# Mutations in a minibinder against an SMI1 / KNR4 family protein

The target was an SMI1 / KNR4 family protein from Eubacteriales.

Target sequence: MWEIYLQQIREEKELYDEEINSGASEKEIYELVTTAKEKWNMEIPQQYLDVLSRINGIEFNGFILYGVDQYLLEHEMKQLVYGLLEFNHIWYENEKQREYLFLGESNISWYVYQYKNQCYMELDQPSGREIHRFRNFYEMFDKVLDEAIKG

Starting binder sequence: DAFDLFRDLYKFKARIWRLAVDADEEAKARLIRAFRKEARRYAREVDEARRAASRDDKRALRLLRQSDRVVDRAREILDWFEAQ

Predicted complex (target, then binder):
Amino acid sequence: MWEIYLQQIREEKELYDEEINSGASEKEIYELVTTAKEKWNMEIPQQYLDVLSRINGIEFNGFILYGVDQYLLEHEMKQLVYGLLEFNHIWYENEKQREYLFLGESNISWYVYQYKNQCYMELDQPSGREIHRFRNFYEMFDKVLDEAIKG
Amino acid sequence: DAFDLFRDLYKFKARIWRLAVDADEEAKARLIRAFRKEARRYAREVDEARRAASRDDKRALRLLRQSDRVVDRAREILDWFEAQ
Repeated sequence: MWEIYLQQIREEKELYDEEINSGASEKEIYELVTTAKEKWNMEIPQQYLDVLSRINGIEFNGFILYGVDQYLLEHEMKQLVYGLLEFNHIWYENEKQREYLFLGESNISWYVYQYKNQCYMELDQPSGREIHRFRNFYEMFDKVLDEAIKG
Repeated sequence: DAFDLFRDLYKFKARIWRLAVDADEEAKARLIRAFRKEARRYAREVDEARRAASRDDKRALRLLRQSDRVVDRAREILDWFEAQ
């Protein structure tokens, strides 16, 4: 379960005097959702937002979960991670490239939500080839965190 | 700062993906050359930071090792686009 994995990551980061991010506030999530919709007509899946309310993005062993962009936050992030909109706007400048919402990455994969099929996927970086498919965000997040922890 | 360099490298790798959306062939060739030059600059910055880092600063050394891998991955991505 991802909550248990996050606690393990917190404990390991503490060994190096590092912290993981706090959850994003309701206001910060509202600003993210509103900005995404207004600027790019971008819909953000709720399960990802629910996780952001618990942890606003994370980096561990090369895995990155994108978070609410820094310019939308009331406080500076403790662990600087890439913003959701900062990463995704490149794809949303071209309407034909709006198949996915990119939620995170490792050095070799992207982790995305696919709008057409309402599923989550691991894609090969750079080819975009499907590596894994998940029915919900938590299934994907559990797998990725387990892999990041175990090395 | 090793953390700042690592963050900037991930932003750089993300920018390379403009090659998948900005598809004018002449612009693409120009962008590949610019990104390769930028990747070489980052490679030098990571090397310099690693040589300057204290051997006791485990966090900085870990981030610099990860930064090296990001530079290598960026070059592989550029190779992939060029081969297309």

All structures and effects on binding described here were computed predictions, not measurements.

1. The starting design served as the first parent, and its placement on the target was too uncertain to assign contacts. The first variant made K11N and A14F in the binder's helix 1 and W80M in helix 3. It ranked lower and could not be placed reliably either. The lost charge, the added bulk at position 14 and the missing indole ring were all possible causes.

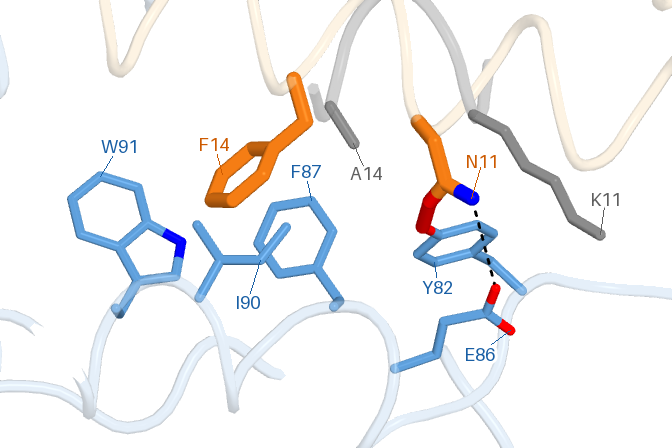
Binder mutations A14F and K11N are shown with target Y82, E86, F87, I90 and W91, with old side chains gray, new ones orange and target residues blue. The close-ups each come from a single predicted structure, whose polar contacts are dashed; only those that persist from model to model count as bonds in the text.

2. K11Y put an aromatic ring in helix 1, while R62K kept a positive charge in helix 3. The ranking was about unchanged, and the parent was retained. In the variant, binder Y11 only grazed target Y82 and E86. Binder K62 rested on target E18 and formed a salt bridge with it, an attraction perhaps offset by the nearby positive charge of target K13.

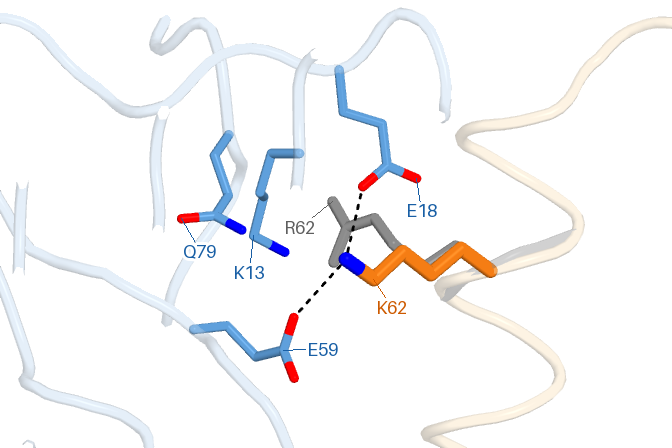
R62K is shown with target K13, E18, E59 and Q79, with the parent overlaid on the variant's pose.

3. Y10N and W17L removed two aromatic side chains from helix 1, and R73A shortened a basic one in helix 3. This variant ranked below the parent. Neither had a dependable pose, so contacts could not explain the difference.

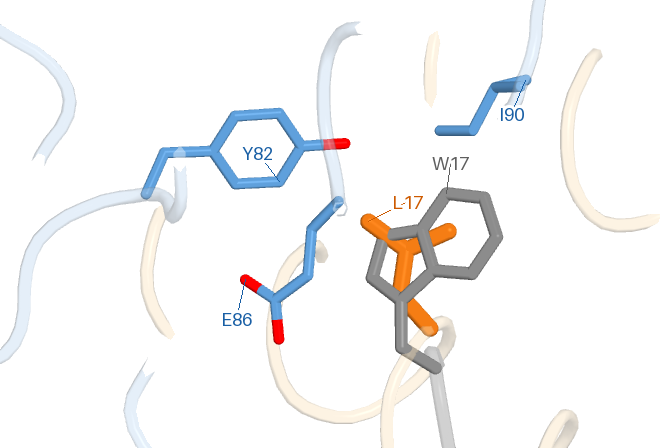
W17L is shown in an overlay with target Y82, E86 and I90.

4. W17V placed a small branched residue in helix 1, and Q66G removed a side chain from helix 3. The result was a lower rank, with placement still uncertain. Glycine tends to destabilize helices, which may have contributed.

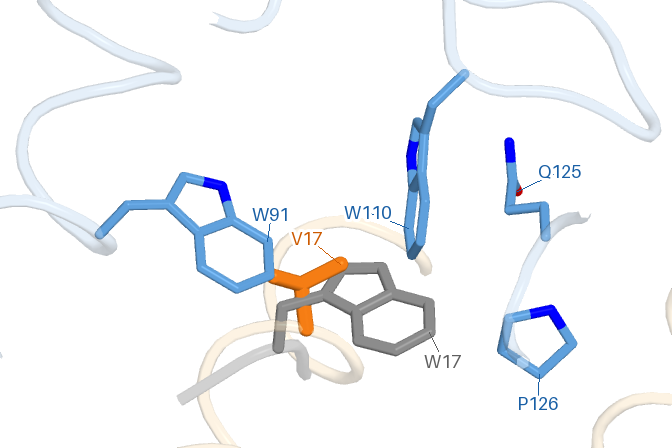
W17V is shown with target W91, W110, Q125 and P126.

5. A14D in helix 1 and K58E in helix 3 added acidic groups, alongside the conservative R59K. Together they ranked lower and gave no trustworthy pose. Both replacements of binder A14 had accompanied a drop, though neither was tested alone.

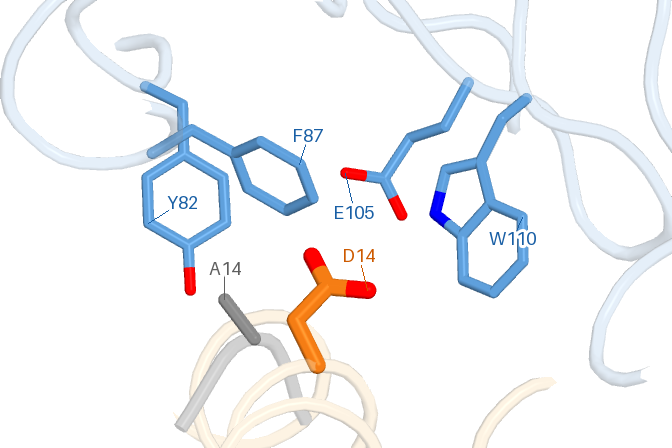
A14D is shown with target Y82, F87, E105 and W110.

6. Q66R and I77R introduced two arginines into helix 3, one replacing a hydrophobic residue. The variant ranked lower, and its uncertain position left the cause open.

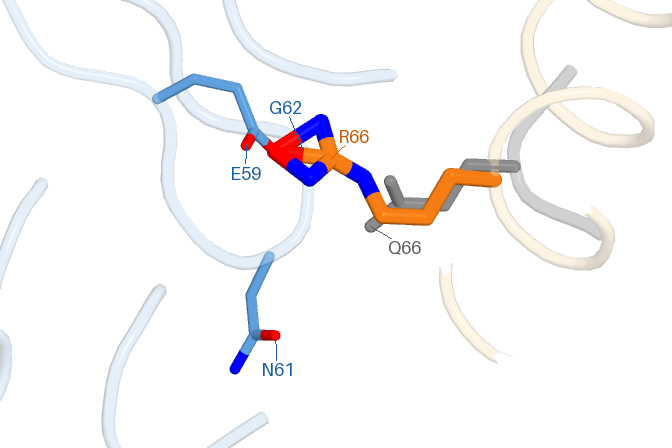
Q66R is shown with target E59, N61 and G62.

7. K13Q in helix 1 and R73N in helix 3 each exchanged a positive charge for a neutral amide. The pair ranked beneath the parent, with no reliable contacts to interpret.

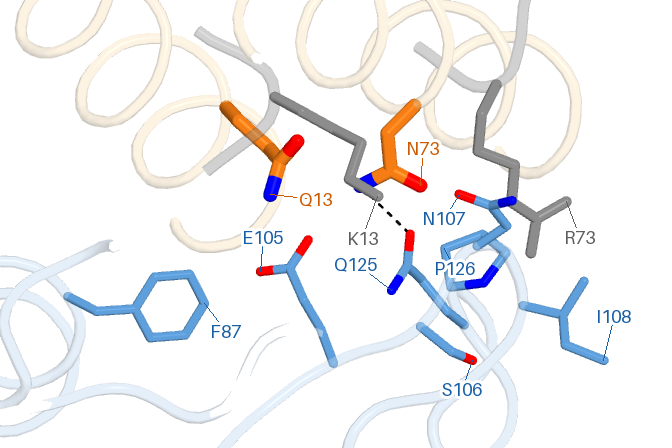
R73N and K13Q are shown with target residues including E105, S106, N107 and Q125.

8. W17I and V21W moved a tryptophan about one turn along helix 1, while Q66K added a charge to helix 3. The variant ranked roughly level with the parent and was not carried forward. Binder I17 lay against target W110, Q125 and P126, but binder W21 merely brushed target P126, as binder K66 did target N61. Such glancing contacts probably added little.

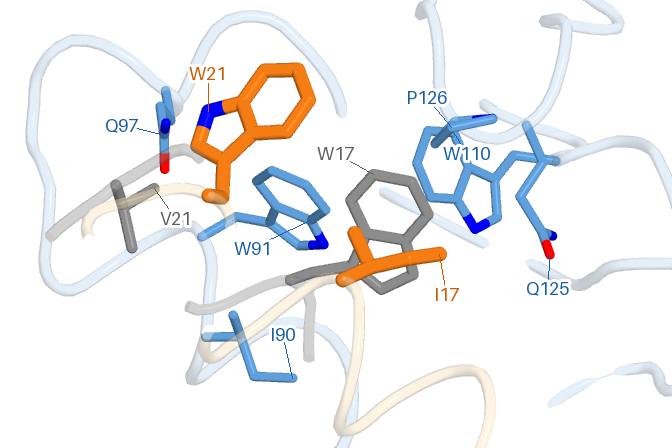
W17I and V21W are shown with target residues including W91, W110, Q125 and P126.

9. K13Y in helix 1 and V70H in helix 3 replaced a lysine and a valine with rings. A lower ranking followed. No pose was secure enough to suggest why.

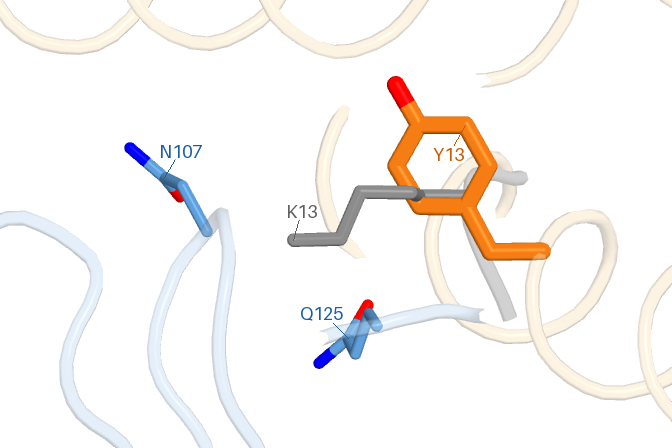
K13Y is shown in an overlay with target N107 and Q125.

10. R7L removed a charge from helix 1, and V21P put a proline near its end. This combination ranked lower and remained poorly located. Proline lacks the backbone hydrogen-bond donor that helices use, but losing binder R7 could equally have mattered.

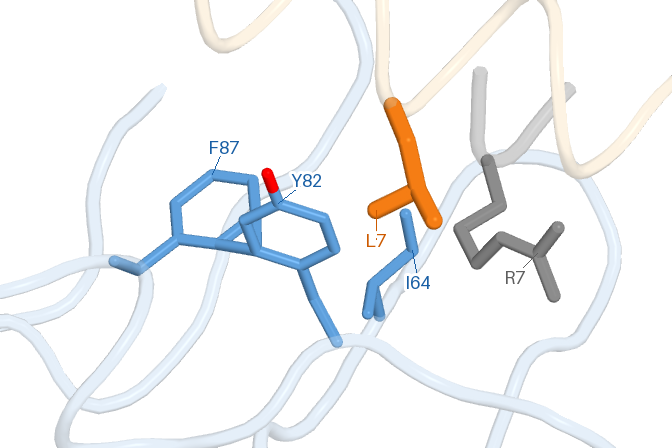
R7L is shown in an overlay with target I64, Y82 and F87.

11. R62K returned with I77L, both conservative changes in helix 3. The variant ranked lower, without a credible pose. Since R62K had been tolerated in variant 2, suspicion fell tentatively on the altered branching at binder position 77.

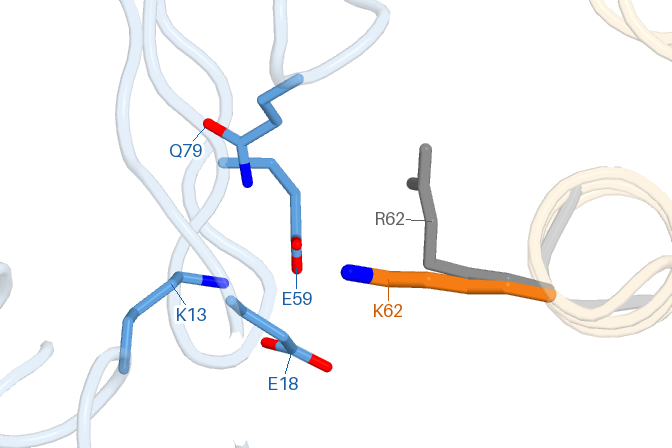
R62K is shown in an overlay with target K13, E18, E59 and Q79.

12. F3E replaced an aromatic residue with an acid near the start of helix 1, and R18V replaced a long, charged side chain near its other end. This variant ranked far higher and became the parent. It had a well-defined pose, in which binder E3 rested against target L80. Binder V18 packed against target W91, E93 and N94, and its backbone hydrogen-bonded to N94. A compact hydrophobic residue plausibly fitted beside the target's tryptophan better than arginine had, although neither mutation was tested separately.

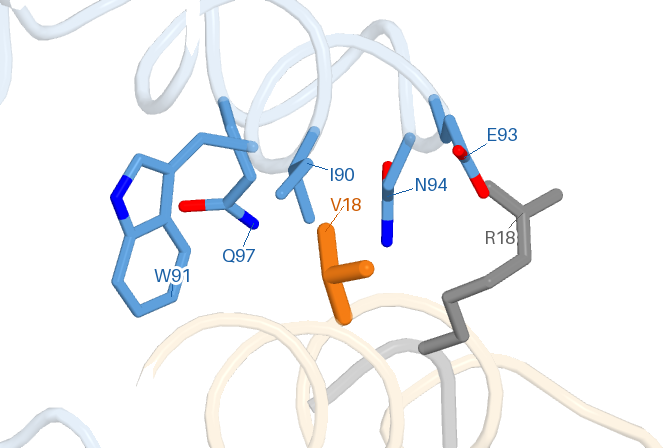
R18V is shown in an overlay with target I90, W91, E93, N94 and Q97.

13. K11A and R15S in helix 1 were combined with L63M in helix 3. Binder K11 had lain across target E86, F87 and I90, forming a salt bridge with E86. Binder R15 had paired with target E93, while binder L63 scarcely reached target E59. The variant ranked far lower and could no longer be placed with confidence. Removing the salt bridges and the packing of lysine's hydrocarbon stem was the likely cause.

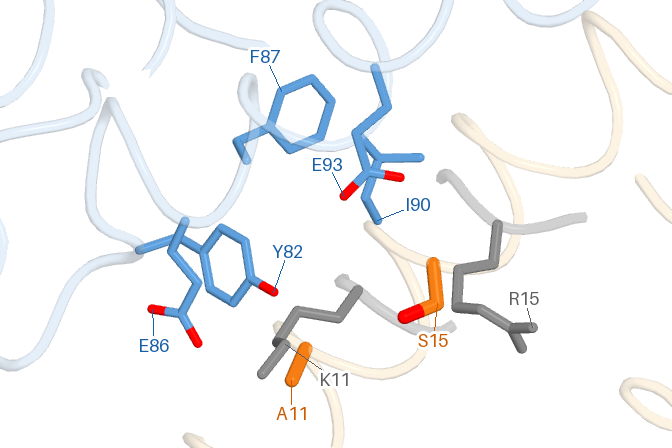
K11A and R15S are shown with target Y82, E86, F87, I90 and E93.

14. F6M and K13R altered helix 1, and R59Q altered helix 3. Binder F6 had touched target E59 and Y82, and binder R59 had touched target E18. Binder K13 had formed a salt bridge with target E105 and hydrogen bonds to target Q125 and the S106 backbone. Ranking higher, this variant became the parent. Binder M6 retained only the E59 contact, and binder Q59 still met E18. Binder R13 kept the E105 and S106 interactions but bonded to target N107 instead of Q125. Elsewhere, binder Y10 gained packing against target Y82, and binder R73 against target N107. The flexible methionine may have let neighbouring side chains settle closer, but the gain could not be assigned to one mutation.

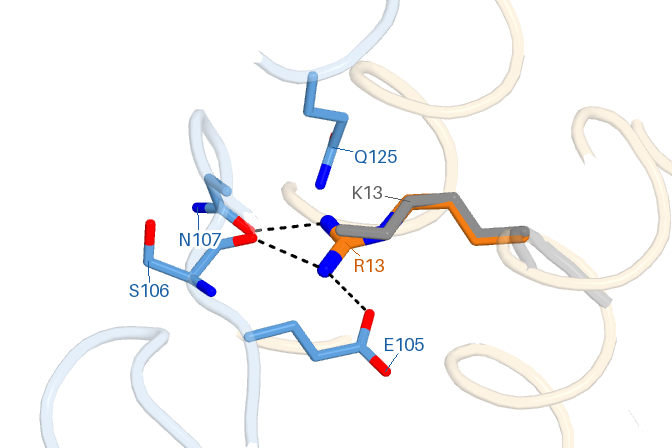
K13R is shown with target E105, S106, N107 and Q125.

15. Y10N in helix 1 accompanied R73L and I77L in helix 3. Binder Y10 had nestled among target I64, Y82, F87 and E105, hydrogen-bonding to the G62 backbone. Binder R73 had packed against target N107 and bonded to its backbone, as well as to the backbone and side chain of target Q125. Binder I77 had rested on target Q125 and P126. The rank fell far below the parent's, and the pose became uncertain. Asparagine probably could not fill the tyrosine's space, and leucine's side chain could not supply arginine's hydrogen bonds.

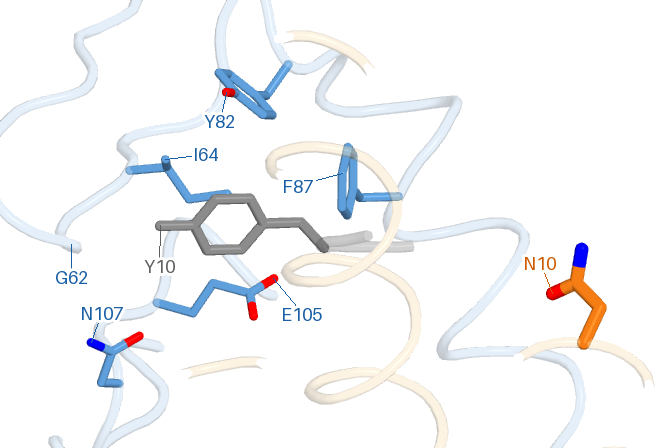
Y10N is shown with target G62, I64, Y82, F87, E105 and N107, with the variant overlaid on the parent's pose.

16. R13K restored lysine in helix 1, and D22G changed the following loop. Binder R13 had engaged target E105, S106 and N107, while binder D22 had hydrogen-bonded to target N94 and formed a close salt bridge with target K96. The variant ranked about the same, so the parent stayed. Binder K13 kept the E105 salt bridge and bonded to target Q125, whereas binder G22 only skimmed N94. Among other adjustments, binder Y10 lost its bond to target G62, and binder V18 replaced R15 against target I90. Either basic residue apparently served at position 13, and the loop's salt bridge seemed dispensable.

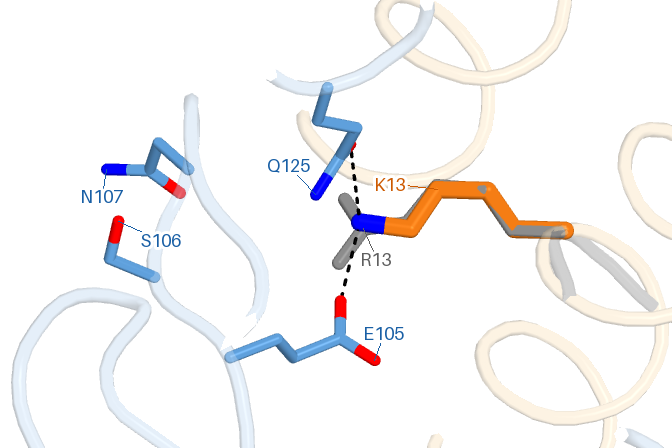
R13K is shown with target E105, S106, N107 and Q125.

17. K58R and R73H both lay in helix 3, where binder K58 had leaned on target Y16 and binder R73 had hydrogen-bonded to target N107 and Q125. This variant ranked far lower. Binder R58 made only faint contact with target Y16 and E18. Binder H73 still touched and bonded to N107 and Q125, but lacked the bond to the Q125 backbone. The pose also shifted: binder E3 lost its hydrogen bond to the target L80 backbone, binder M6 left target E59, and binder R7 left L80. New contacts, a salt bridge from R7 to target E86 and packing of binder L63 against L80, evidently did not compensate. Histidine's shorter reach may have prompted the shift, though K58R could have contributed.

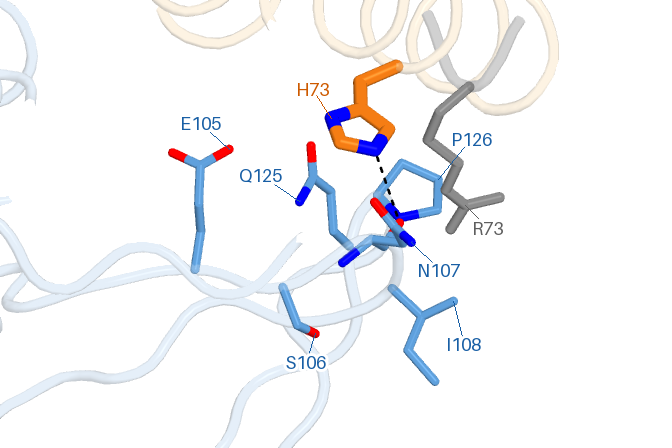
R73H is shown with target residues including N107, Q125 and P126.

Variant 14 was the best overall. Carrying F3E, F6M, K13R, R18V and R59Q, it ranked far higher than the start and had a confidently predicted interface.

Final binder sequence: DAEDLMRDLYKFRARIWVLAVDADEEAKARLIRAFRKEARRYAREVDEARRAASRDDKQALRLLRQSDRVVDRAREILDWFEAQ

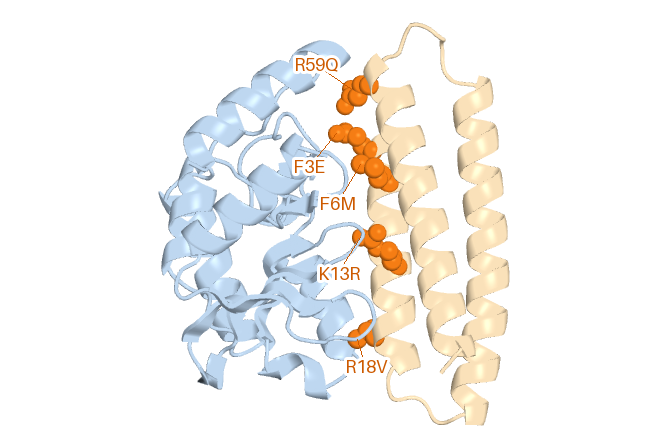
The whole final complex is shown with the target pale blue, the binder pale orange and side chains that differ from the start as orange spheres.

The predictions favored a binder whose helix 1 covered the target's hydrophobic surface. That meant tyrosine at binder position 10 among target I64, Y82 and F87, with compact residues at binder positions 14 and 18 beside target W91. Binder W17 spanned target W91, W110 and P126, although isoleucine was tolerated there in one combination. Long basic side chains at binder positions 11 and 13 matched target E86 and E105, while binder E3 and R7 met target L80.

On helix 3, the predictions favored arginine at position 73 for hydrogen bonds to target N107 and Q125, with binder I77 and W80 covering target P126. Because mutations always came in groups, advice on any single position remained an inference. Within that limit, the predictions argued against removing the ring at binder position 10, shortening R73, enlarging A14, neutralizing position 13, or stripping the charges from positions 11 and 15 together.